User: The target is striated muscle calmodulin from Amniota.
Target sequence: MAERLSEEKIAEFKEAFSLFDRDGDGCITTKELGTVMRSLGQNPTEAELQDMVGELDADGSGTVDFPEFLSLMARKMRDTDSEEEIREAFRVFDKDGNGYISAAELRHVMTNLGEKLTDEEVDEMIKEADCNNDGQVNYEEFVRMMTEK
Starting binder sequence: SLTPEQRGLISQFMIMFMVLLAAGGLSRETLEWIIEFMVEKLREAGVEERYVRAFKRRQERLLRRNQ

Backbone model:
């Protein structure tokens, strides 16, 4: 679901890709994938590169065309932008600024979304999510999951 | 059935998604991506597919009602 790349970003990716598409056939080698990404300011690990190559080069051709590269970059870009947006959304409800949201705030949120949960169901959900039993739920751990690979 | 660790993860994810919806400001595309992320993490944790599908359908329903 990488439909939200701007025309400006697509052009930037095409330009970087074209520098390594030396015979003009619309493809680069999988060996060049990391170099293209680094020219665009990305810093993939070797494990990430191996995963990306495995996804893109399932038939073993050793090449990646621009549509495949564009799709990969759109996913990568979305992950980075989404983390910052998501952290900011959680901060709306983190009154102490400590990476946690209190059970009282969570109950208010859950009630206001119009979900038909009984008080007992809300309490049970919060208890299940409060793994250290301190009356709070840790959203920073959730954000970290989204950024760790 | 679900282990205690799996129940905790599901509850955490349900709560987190509700908070993100209530905060506002996230695009529908970002919220949909978050649902897929959570689904994949439930699968990695060994949650049975029937519970994963039920979880996914519930979050999608919440998204429709609040977007």
């Amino acid at each position: 679901m990488a439909e939200r790349l701007s025309e400006e970003k697509i052009a930037e990716f095409k330009e970087a890709f074209s520098l390594f598409d030396r015979d003009g056939d619309g493809c680069i080698t999988t060996k060049e994938l990391g170099t293209v990404m680094r020219s665009l300011g990305q810093n993939p690990t070797e494990a990430e590169l191996q995963d990306m190559v495995g996804e893109l080069d399932a038939d073993g051709s050793g090449t990646v065309d621009f549509p495949e590269f564009l799709s990969l970059m759109a996913r990568k870009m979305r992950d980075t932008d989404s983390e910052e947006e998501i952290r900011e959304a959680f901060r709306v409800f983190d009154k102490d600024g400590n990476g946690y949201i209190s059970a009282a705030e969570l109950r208010h949120v859950m009630t206001n979304l119009g979900e038909k949960l009984t008080d007992e169901e809300v309490d049970e959900m919060i208890k299940e999510a409060d793994c250290n039993n301190d009356g709070q739920v840790n959203y920073e751990e959730f954000v970290r999951m989204m950024t760790e690979k | 059935s679900l282990t205690p660790e799996q129940r905790g993860l599901i509850s955490q994810f349900m709560i987190m998604f509700m908070v993100l919806l209530a905060a506002g400001g996230l695009s529908r595309e970002t919220l949909e991506w978050i649902i897929e992320f959570m689904v994949e993490k439930l699968r990695e944790a060994g949650v049975e597919e029937r519970y994963v599908r039920a979880f996914k359908r519930r979050q999608e329903r919440l998204l429709r009602r609040n977007q």

Advisor: All structures here are computed models of the binder with its target, and all binding outcomes are predictions drawn from them, not measurements.

User: Summarise the binding consequence of the binder's R58Y variant.

Advisor: Predicted binding is essentially unaltered. Arg58, in the binder's third helix, forms a salt bridge with target Glu115. Tyr58 instead lies against that glutamate and hydrogen-bonds to its backbone, so one interaction may simply replace another. The starting design remains the parent sequence, the best so far and the basis for the next variant.

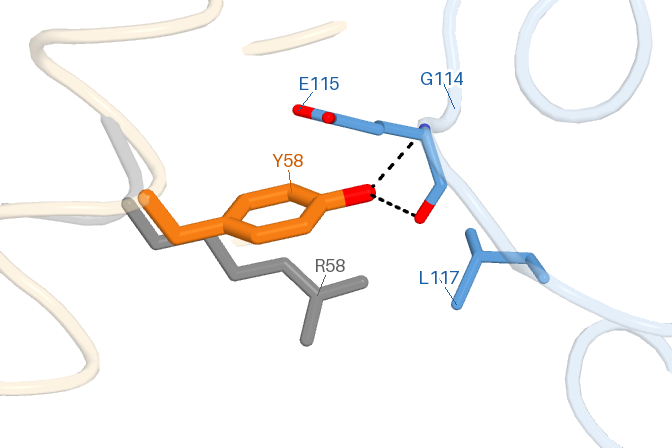
R58Y beside target Gly114, Glu115 and Leu117, with the old side chain gray, the new one orange and target residues blue. Here and below, any dashes link polar atoms that lie close in one sampled model; some don't hold up in repeat predictions, and the text doesn't count them.

User: True or false: relative to the parent sequence, A23I, E32F and R58Q together would favour binding.

Advisor: False; they are predicted to disfavour it. In the first helix, Ile23 keeps alanine's contact with target Ala89 but trades Val92 for Phe93, which binder Ala22 stops touching. Phe32 finds no lasting partner, and Gln58 gives up the Glu115 salt bridge with nothing in return. No single substitution can be blamed, and none is kept.

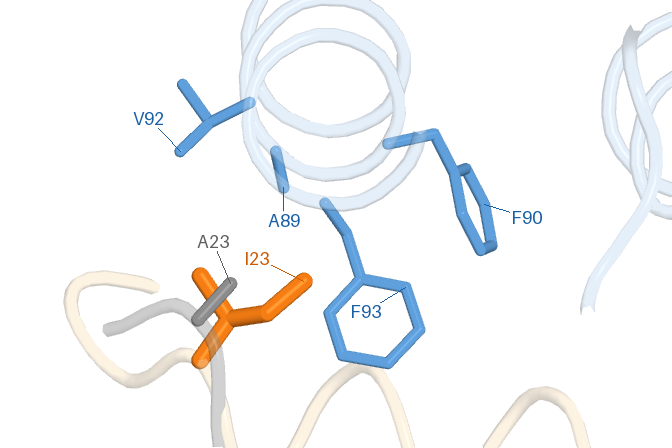
A23I with target Ala89, Phe90, Val92 and Phe93.

User: Does I15N favour binding or disfavour it?

Advisor: It strongly disfavours it in the prediction. Ile15, in the first helix, sits among target Leu106, Met110, Met125 and Ile126. With asparagine, the binder cannot be placed reliably on the target. A polar amide is probably costly to bury where hydrocarbon and sulfur offer it few hydrogen bonds. Ile15 stays.

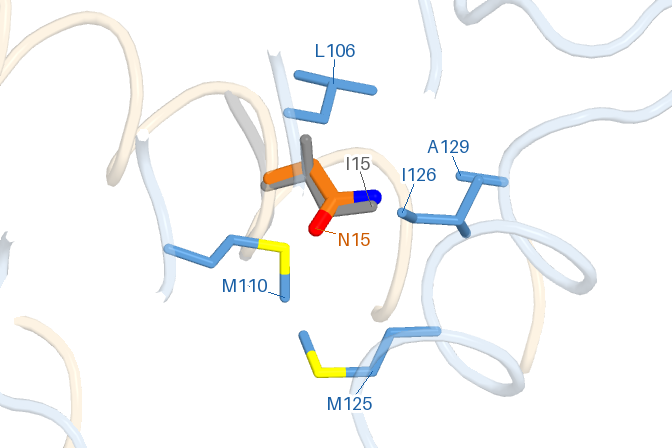
I15N laid onto the parent sequence's pose, with target Leu106, Met110, Met125, Ile126 and Ala129.

User: Does L20I make the binder–target association less stable?

Advisor: Yes, the modelled association becomes less stable. Both side chains at this first-helix position touch target Ile86 and Phe90, and binder Ala22 even gains Leu113, so the contacts do not explain the loss. Isoleucine branches nearer the backbone, which may suit the site or the helix less well. Leu20 is retained.

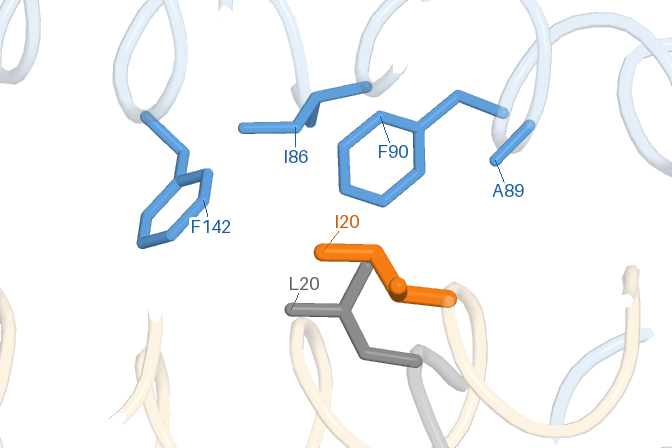
L20I with target Ile86, Ala89, Phe90 and Phe142.

User: What is the binding consequence of V19M?

Advisor: Reduced binding is predicted. Val19, in the first helix, meets target Phe90, Phe93 and Ile101. Methionine keeps these and extends to Leu106 and Val109. Touching more residues need not mean fitting better: the longer, flexible side chain may crowd a pocket that valine already suits. It is not adopted.

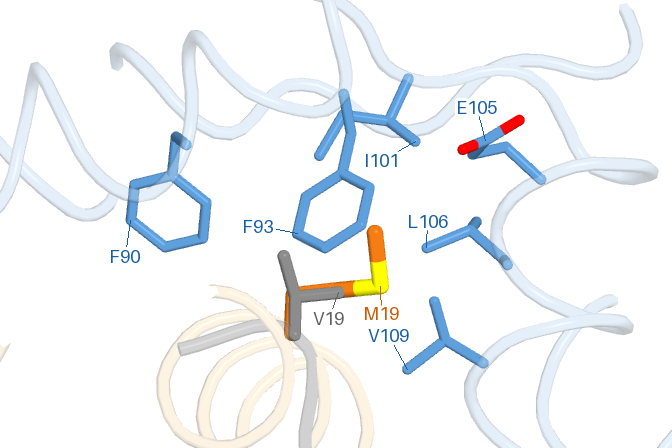
V19M with target Phe90, Phe93, Ile101, Glu105, Leu106 and Val109.

User: True or false: combining G8R, M14E and R58F would favour binding.

Advisor: False; binding is expected to weaken. Gly8, in the first helix, only brushes target Glu128 and Ala129, while Arg8 reaches Cys131. Glu14 still lies against target Met125, but puts a charge where a nonpolar methionine was. Phe58 loses hold of Glu115. Either of the last two could plausibly hurt, but this variant cannot separate the effects. The parent sequence is unchanged.

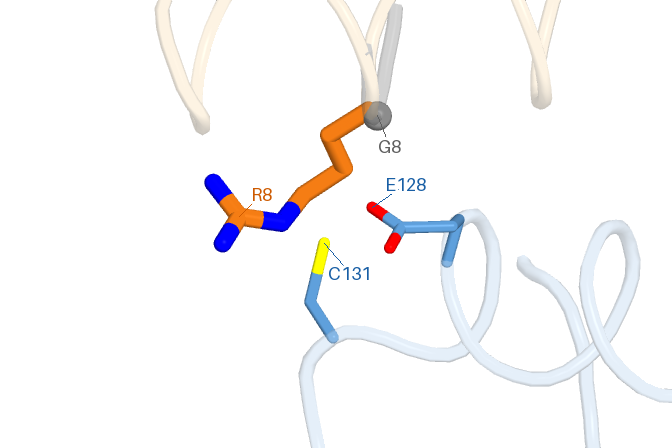
G8R with target Glu128 and Cys131.

User: Does M18Q favour binding or disfavour it?

Advisor: It disfavours predicted binding by a large margin. Met18, in the first helix, rests against target Met110 and Leu113, whereas glutamine retains only Met110. The two side chains are similar in length, so the likely problem is a polar tip on a hydrophobic surface. Met18 stays.

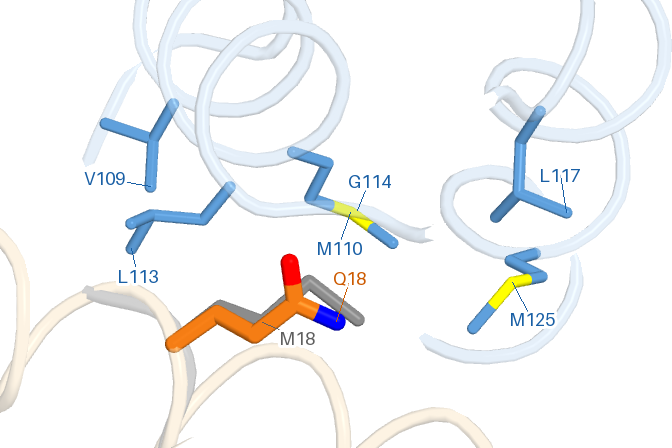
M18Q with target Val109, Met110, Leu113, Gly114, Leu117 and Met125.

User: Does T30L make the association less stable?

Advisor: No, it is predicted to become more stable. Thr30, in the second helix, only grazes target Ser82 and Glu85. Leucine settles against Ser82 and Ile86, although binder Trp33 loses Ser82. The larger nonpolar side chain probably extends the hydrophobic interface around Ile86, and leucine also suits a helix better than threonine. This variant becomes the parent sequence.

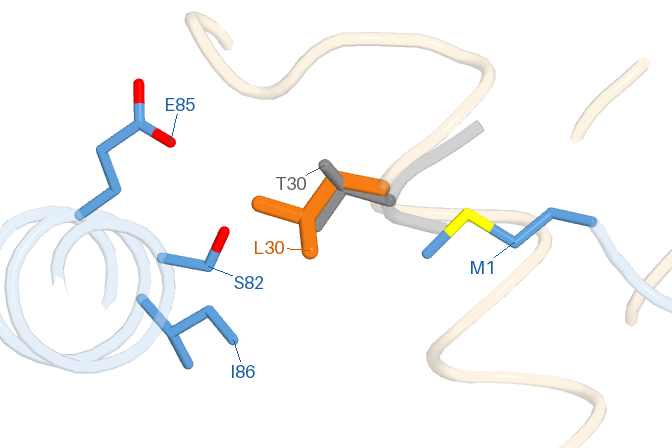
T30L with target Met1, Ser82, Glu85 and Ile86.

User: Summarise what Q12Y does to binding.

Advisor: It enhances predicted binding. Gln12, in the first helix, makes only glancing contact with target Ala129, Asn138, Phe142 and Met145. Tyrosine nestles against Ala129, Val137 and Phe142 and hydrogen-bonds to the backbone of Asn138 and Phe142. Binder Met16 loses Val137, while binder Ile34 gains Phe142. The ring seems to fill underused space while satisfying its polar hydroxyl. Q12Y joins T30L in the parent sequence.

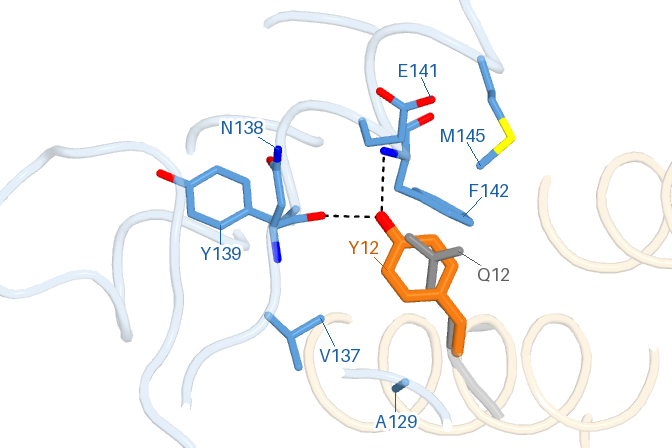
Q12Y with target Ala129, Val137, Asn138, Tyr139, Glu141, Phe142 and Met145.

User: True or false: E48D would favour binding.

Advisor: False; predicted binding is about the same. Position 48 lies in a binder loop, and neither residue engages the target consistently. Shortening the side chain while keeping its charge appears to matter little here, and Glu48 stays.

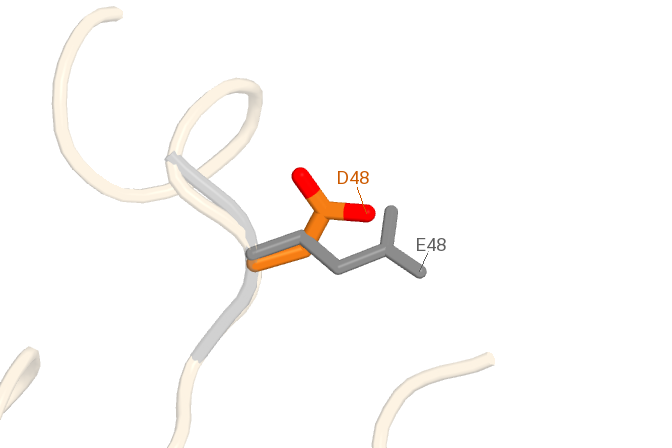
E48D, with no target residue close enough to be drawn.

User: Do R7K, M16F and G24I together favour binding or disfavour it?

Advisor: They heavily disfavour it in the model. In the first helix, Lys7 loses arginine's salt bridge with target Glu128. Phe16 keeps methionine's contacts with Phe90, Tyr139 and Phe142 and adds Val137 and Asn138. Ile24, like the loop glycine it replaces, has no regular partner. Binder Ala23 and Ile34 lose target Val92 and Phe142, respectively. The missing salt bridge, a crowding ring or a constrained loop could each contribute. All are discarded.

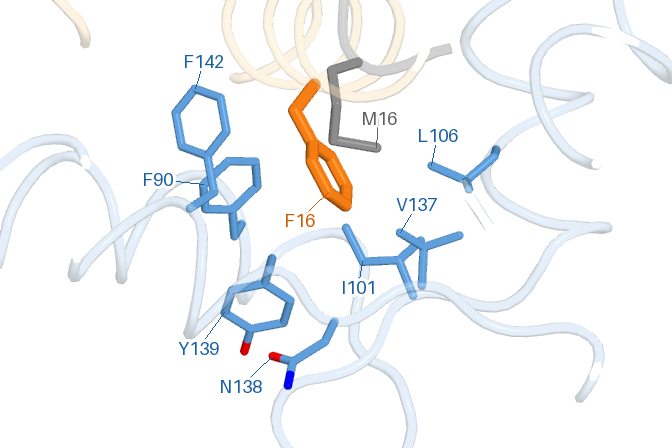
M16F with target Phe90, Ile101, Leu106, Val137, Asn138, Tyr139 and Phe142.

User: Does the variant with R7E, F13V and I15T make the association less stable?

Advisor: Yes, far less stable by prediction, with no dependable bound arrangement. Judging from the parent sequence, Glu7 would face the like charge of target Glu128, Val13 would remove the ring that meets Phe142 and Met145, and Thr15 would bring a hydroxyl into isoleucine's hydrophobic pocket. The last echoes I15N, though it is not isolated here. None is carried forward.

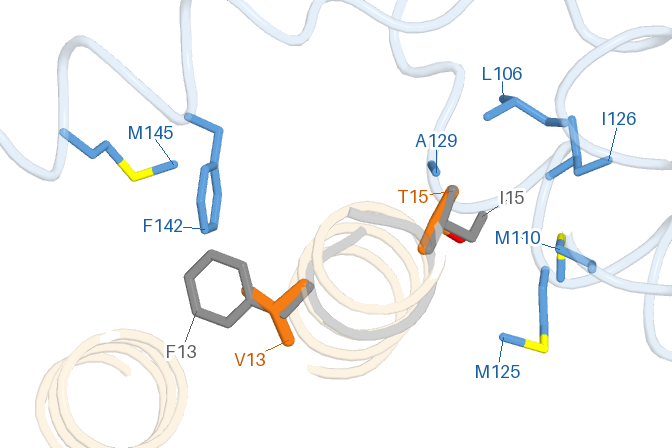
I15T and F13V laid onto the parent sequence's pose, with target Leu106, Met110, Met125, Ile126, Ala129, Phe142 and Met145.

User: What is the binding consequence of G8R alone?

Advisor: Binding is expected to be largely unaltered. Glycine skims target Glu128 and Ala129, and arginine skims Glu128 and Cys131. An opposite charge is nearby, but no salt bridge forms, which may explain the lack of gain. The parent sequence keeps Gly8.

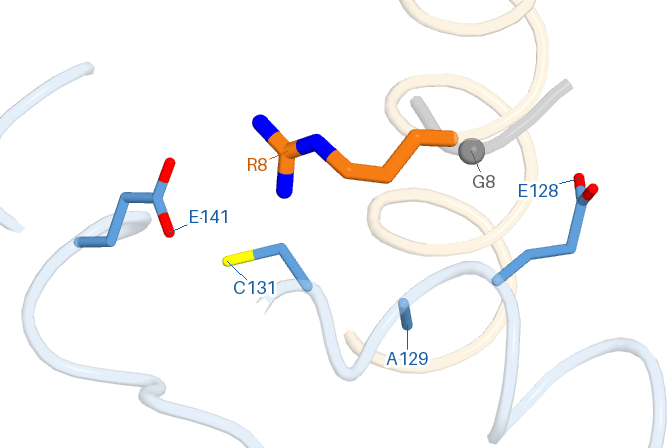
G8R with target Glu128, Ala129, Cys131 and Glu141.

User: True or false: R58Y would favour binding now that the parent sequence has Leu30 and Tyr12.

Advisor: False; modelled binding is again about the same. Tyrosine replaces the Glu115 salt bridge with side-chain contact and a backbone hydrogen bond. Binder Arg61 now forms a salt bridge with Glu115, possibly compensating, and binder Met18 shifts from target Leu113 to Gly114. The substitution is not adopted here.

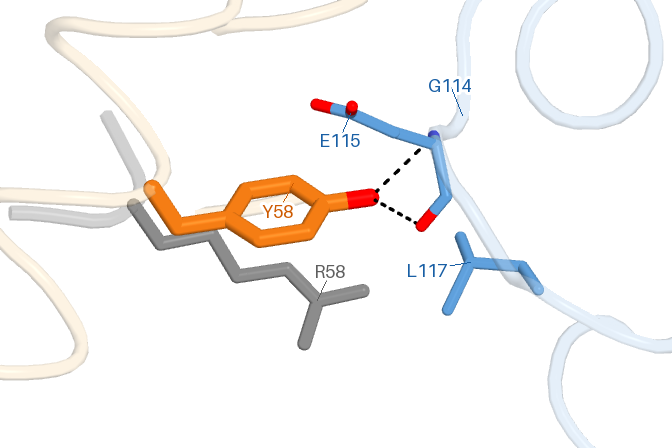
R58Y with target Gly114, Glu115 and Leu117.

User: Does A45L favour binding or disfavour it?

Advisor: Neither, the prediction suggests. Alanine and leucine at this second-helix position both lack persistent contact with the target, so the added hydrophobic surface apparently has nothing there to cover. Ala45 remains.

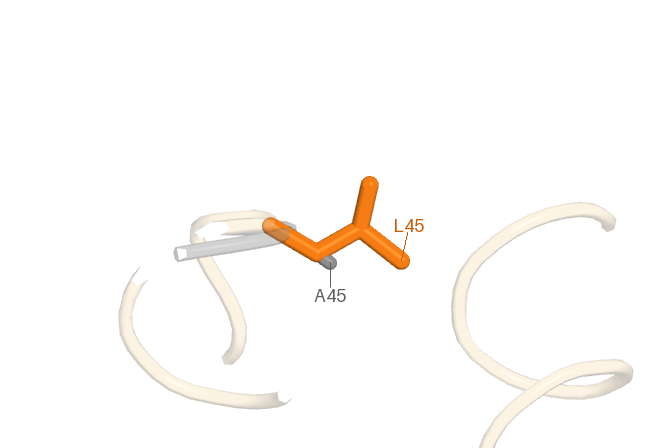
A45L, with no target residue near enough to be shown.

User: Does N66H make the association less stable?

Advisor: No, predicted stability hardly changes. Near the end of the third helix, asparagine and histidine both lean on target Leu113. The ring gains no new partner, and the parent sequence keeps Asn66.

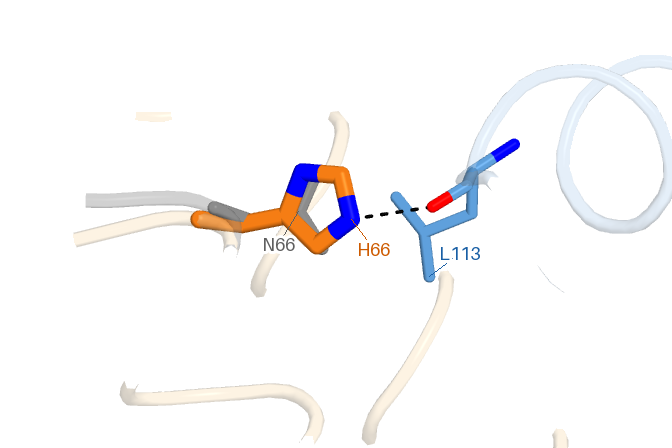
N66H with target Leu113.

User: Summarise the binding consequence of G8R, F37E and R58Y together.

Advisor: Enhanced binding is predicted, and all three are carried forward. Phe37, in the second helix, contacts target Met145 and Met146. Glu37 gives up Met145, keeps Met146 and forms a salt bridge with Lys149, while binder Phe13 and Met38 also gain Met146. Arg8 now rests against Glu128, and Tyr58 again touches Glu115 and hydrogen-bonds to its backbone. Since G8R and R58Y each make little difference alone, the new charge pair is a plausible source of the gain. However, F37E is never tested by itself, and the substitutions may act together.

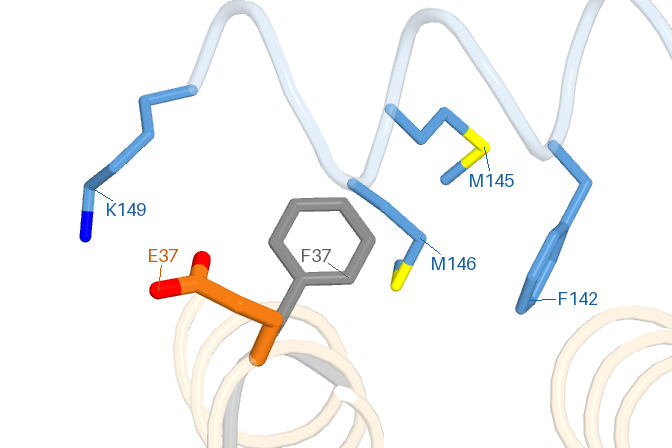
F37E with target Phe142, Met145, Met146 and Lys149.

User: Which design is best overall?

Advisor: The one carrying G8R, Q12Y, T30L, F37E and R58Y. It is predicted to bind far better than the starting design, with a confidently modelled interface.
Final binder sequence: SLTPEQRRLISYFMIMFMVLLAAGGLSRELLEWIIEEMVEKLREAGVEERYVRAFKRYQERLLRRNQ

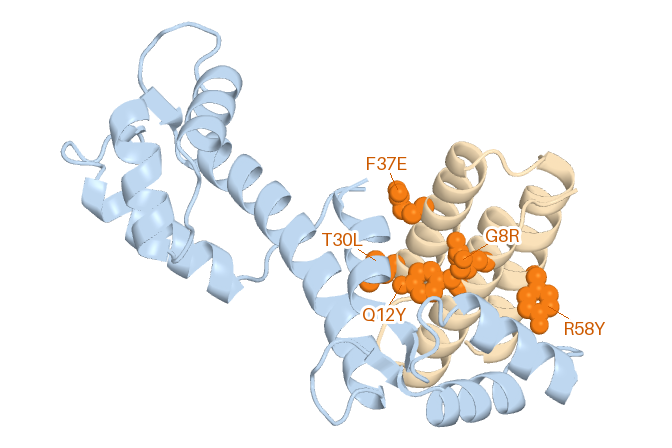
The whole final complex, with the target pale blue, the binder pale orange and the side chains that differ from the start as orange spheres.

User: What does this target want from a binder?

Advisor: The predictions favour a closely fitted hydrophobic face on the binder's first helix. Ile15 sits among target Leu106, Met110, Met125 and Ile126, and Met18 lies against Met110; both call for nonpolar side chains. Shape also counts, with compact Val19 preferred against target Phe90, Phe93 and Ile101, and Leu20 against Ile86 and Phe90. Binder Phe13 and Met16 continue this face around target Phe142, though they are changed only in combinations.

The clearest predicted gains come from filling lightly used sites: tyrosine at binder position 12, offering both a ring and hydrogen bonds to the target backbone, and leucine at position 30, beside target Ile86. Around this core, the best model pairs binder Arg7 with target Glu128, Glu37 with Lys149, and Arg61 and Arg65 with Glu115, though their individual worth is untested. Position 58 accepts arginine or tyrosine.

The predictions argue against polar residues at binder positions 15 and 18, methionine at 19 and isoleucine at 20, and they show little return from the substitutions at 45, 48 and 66.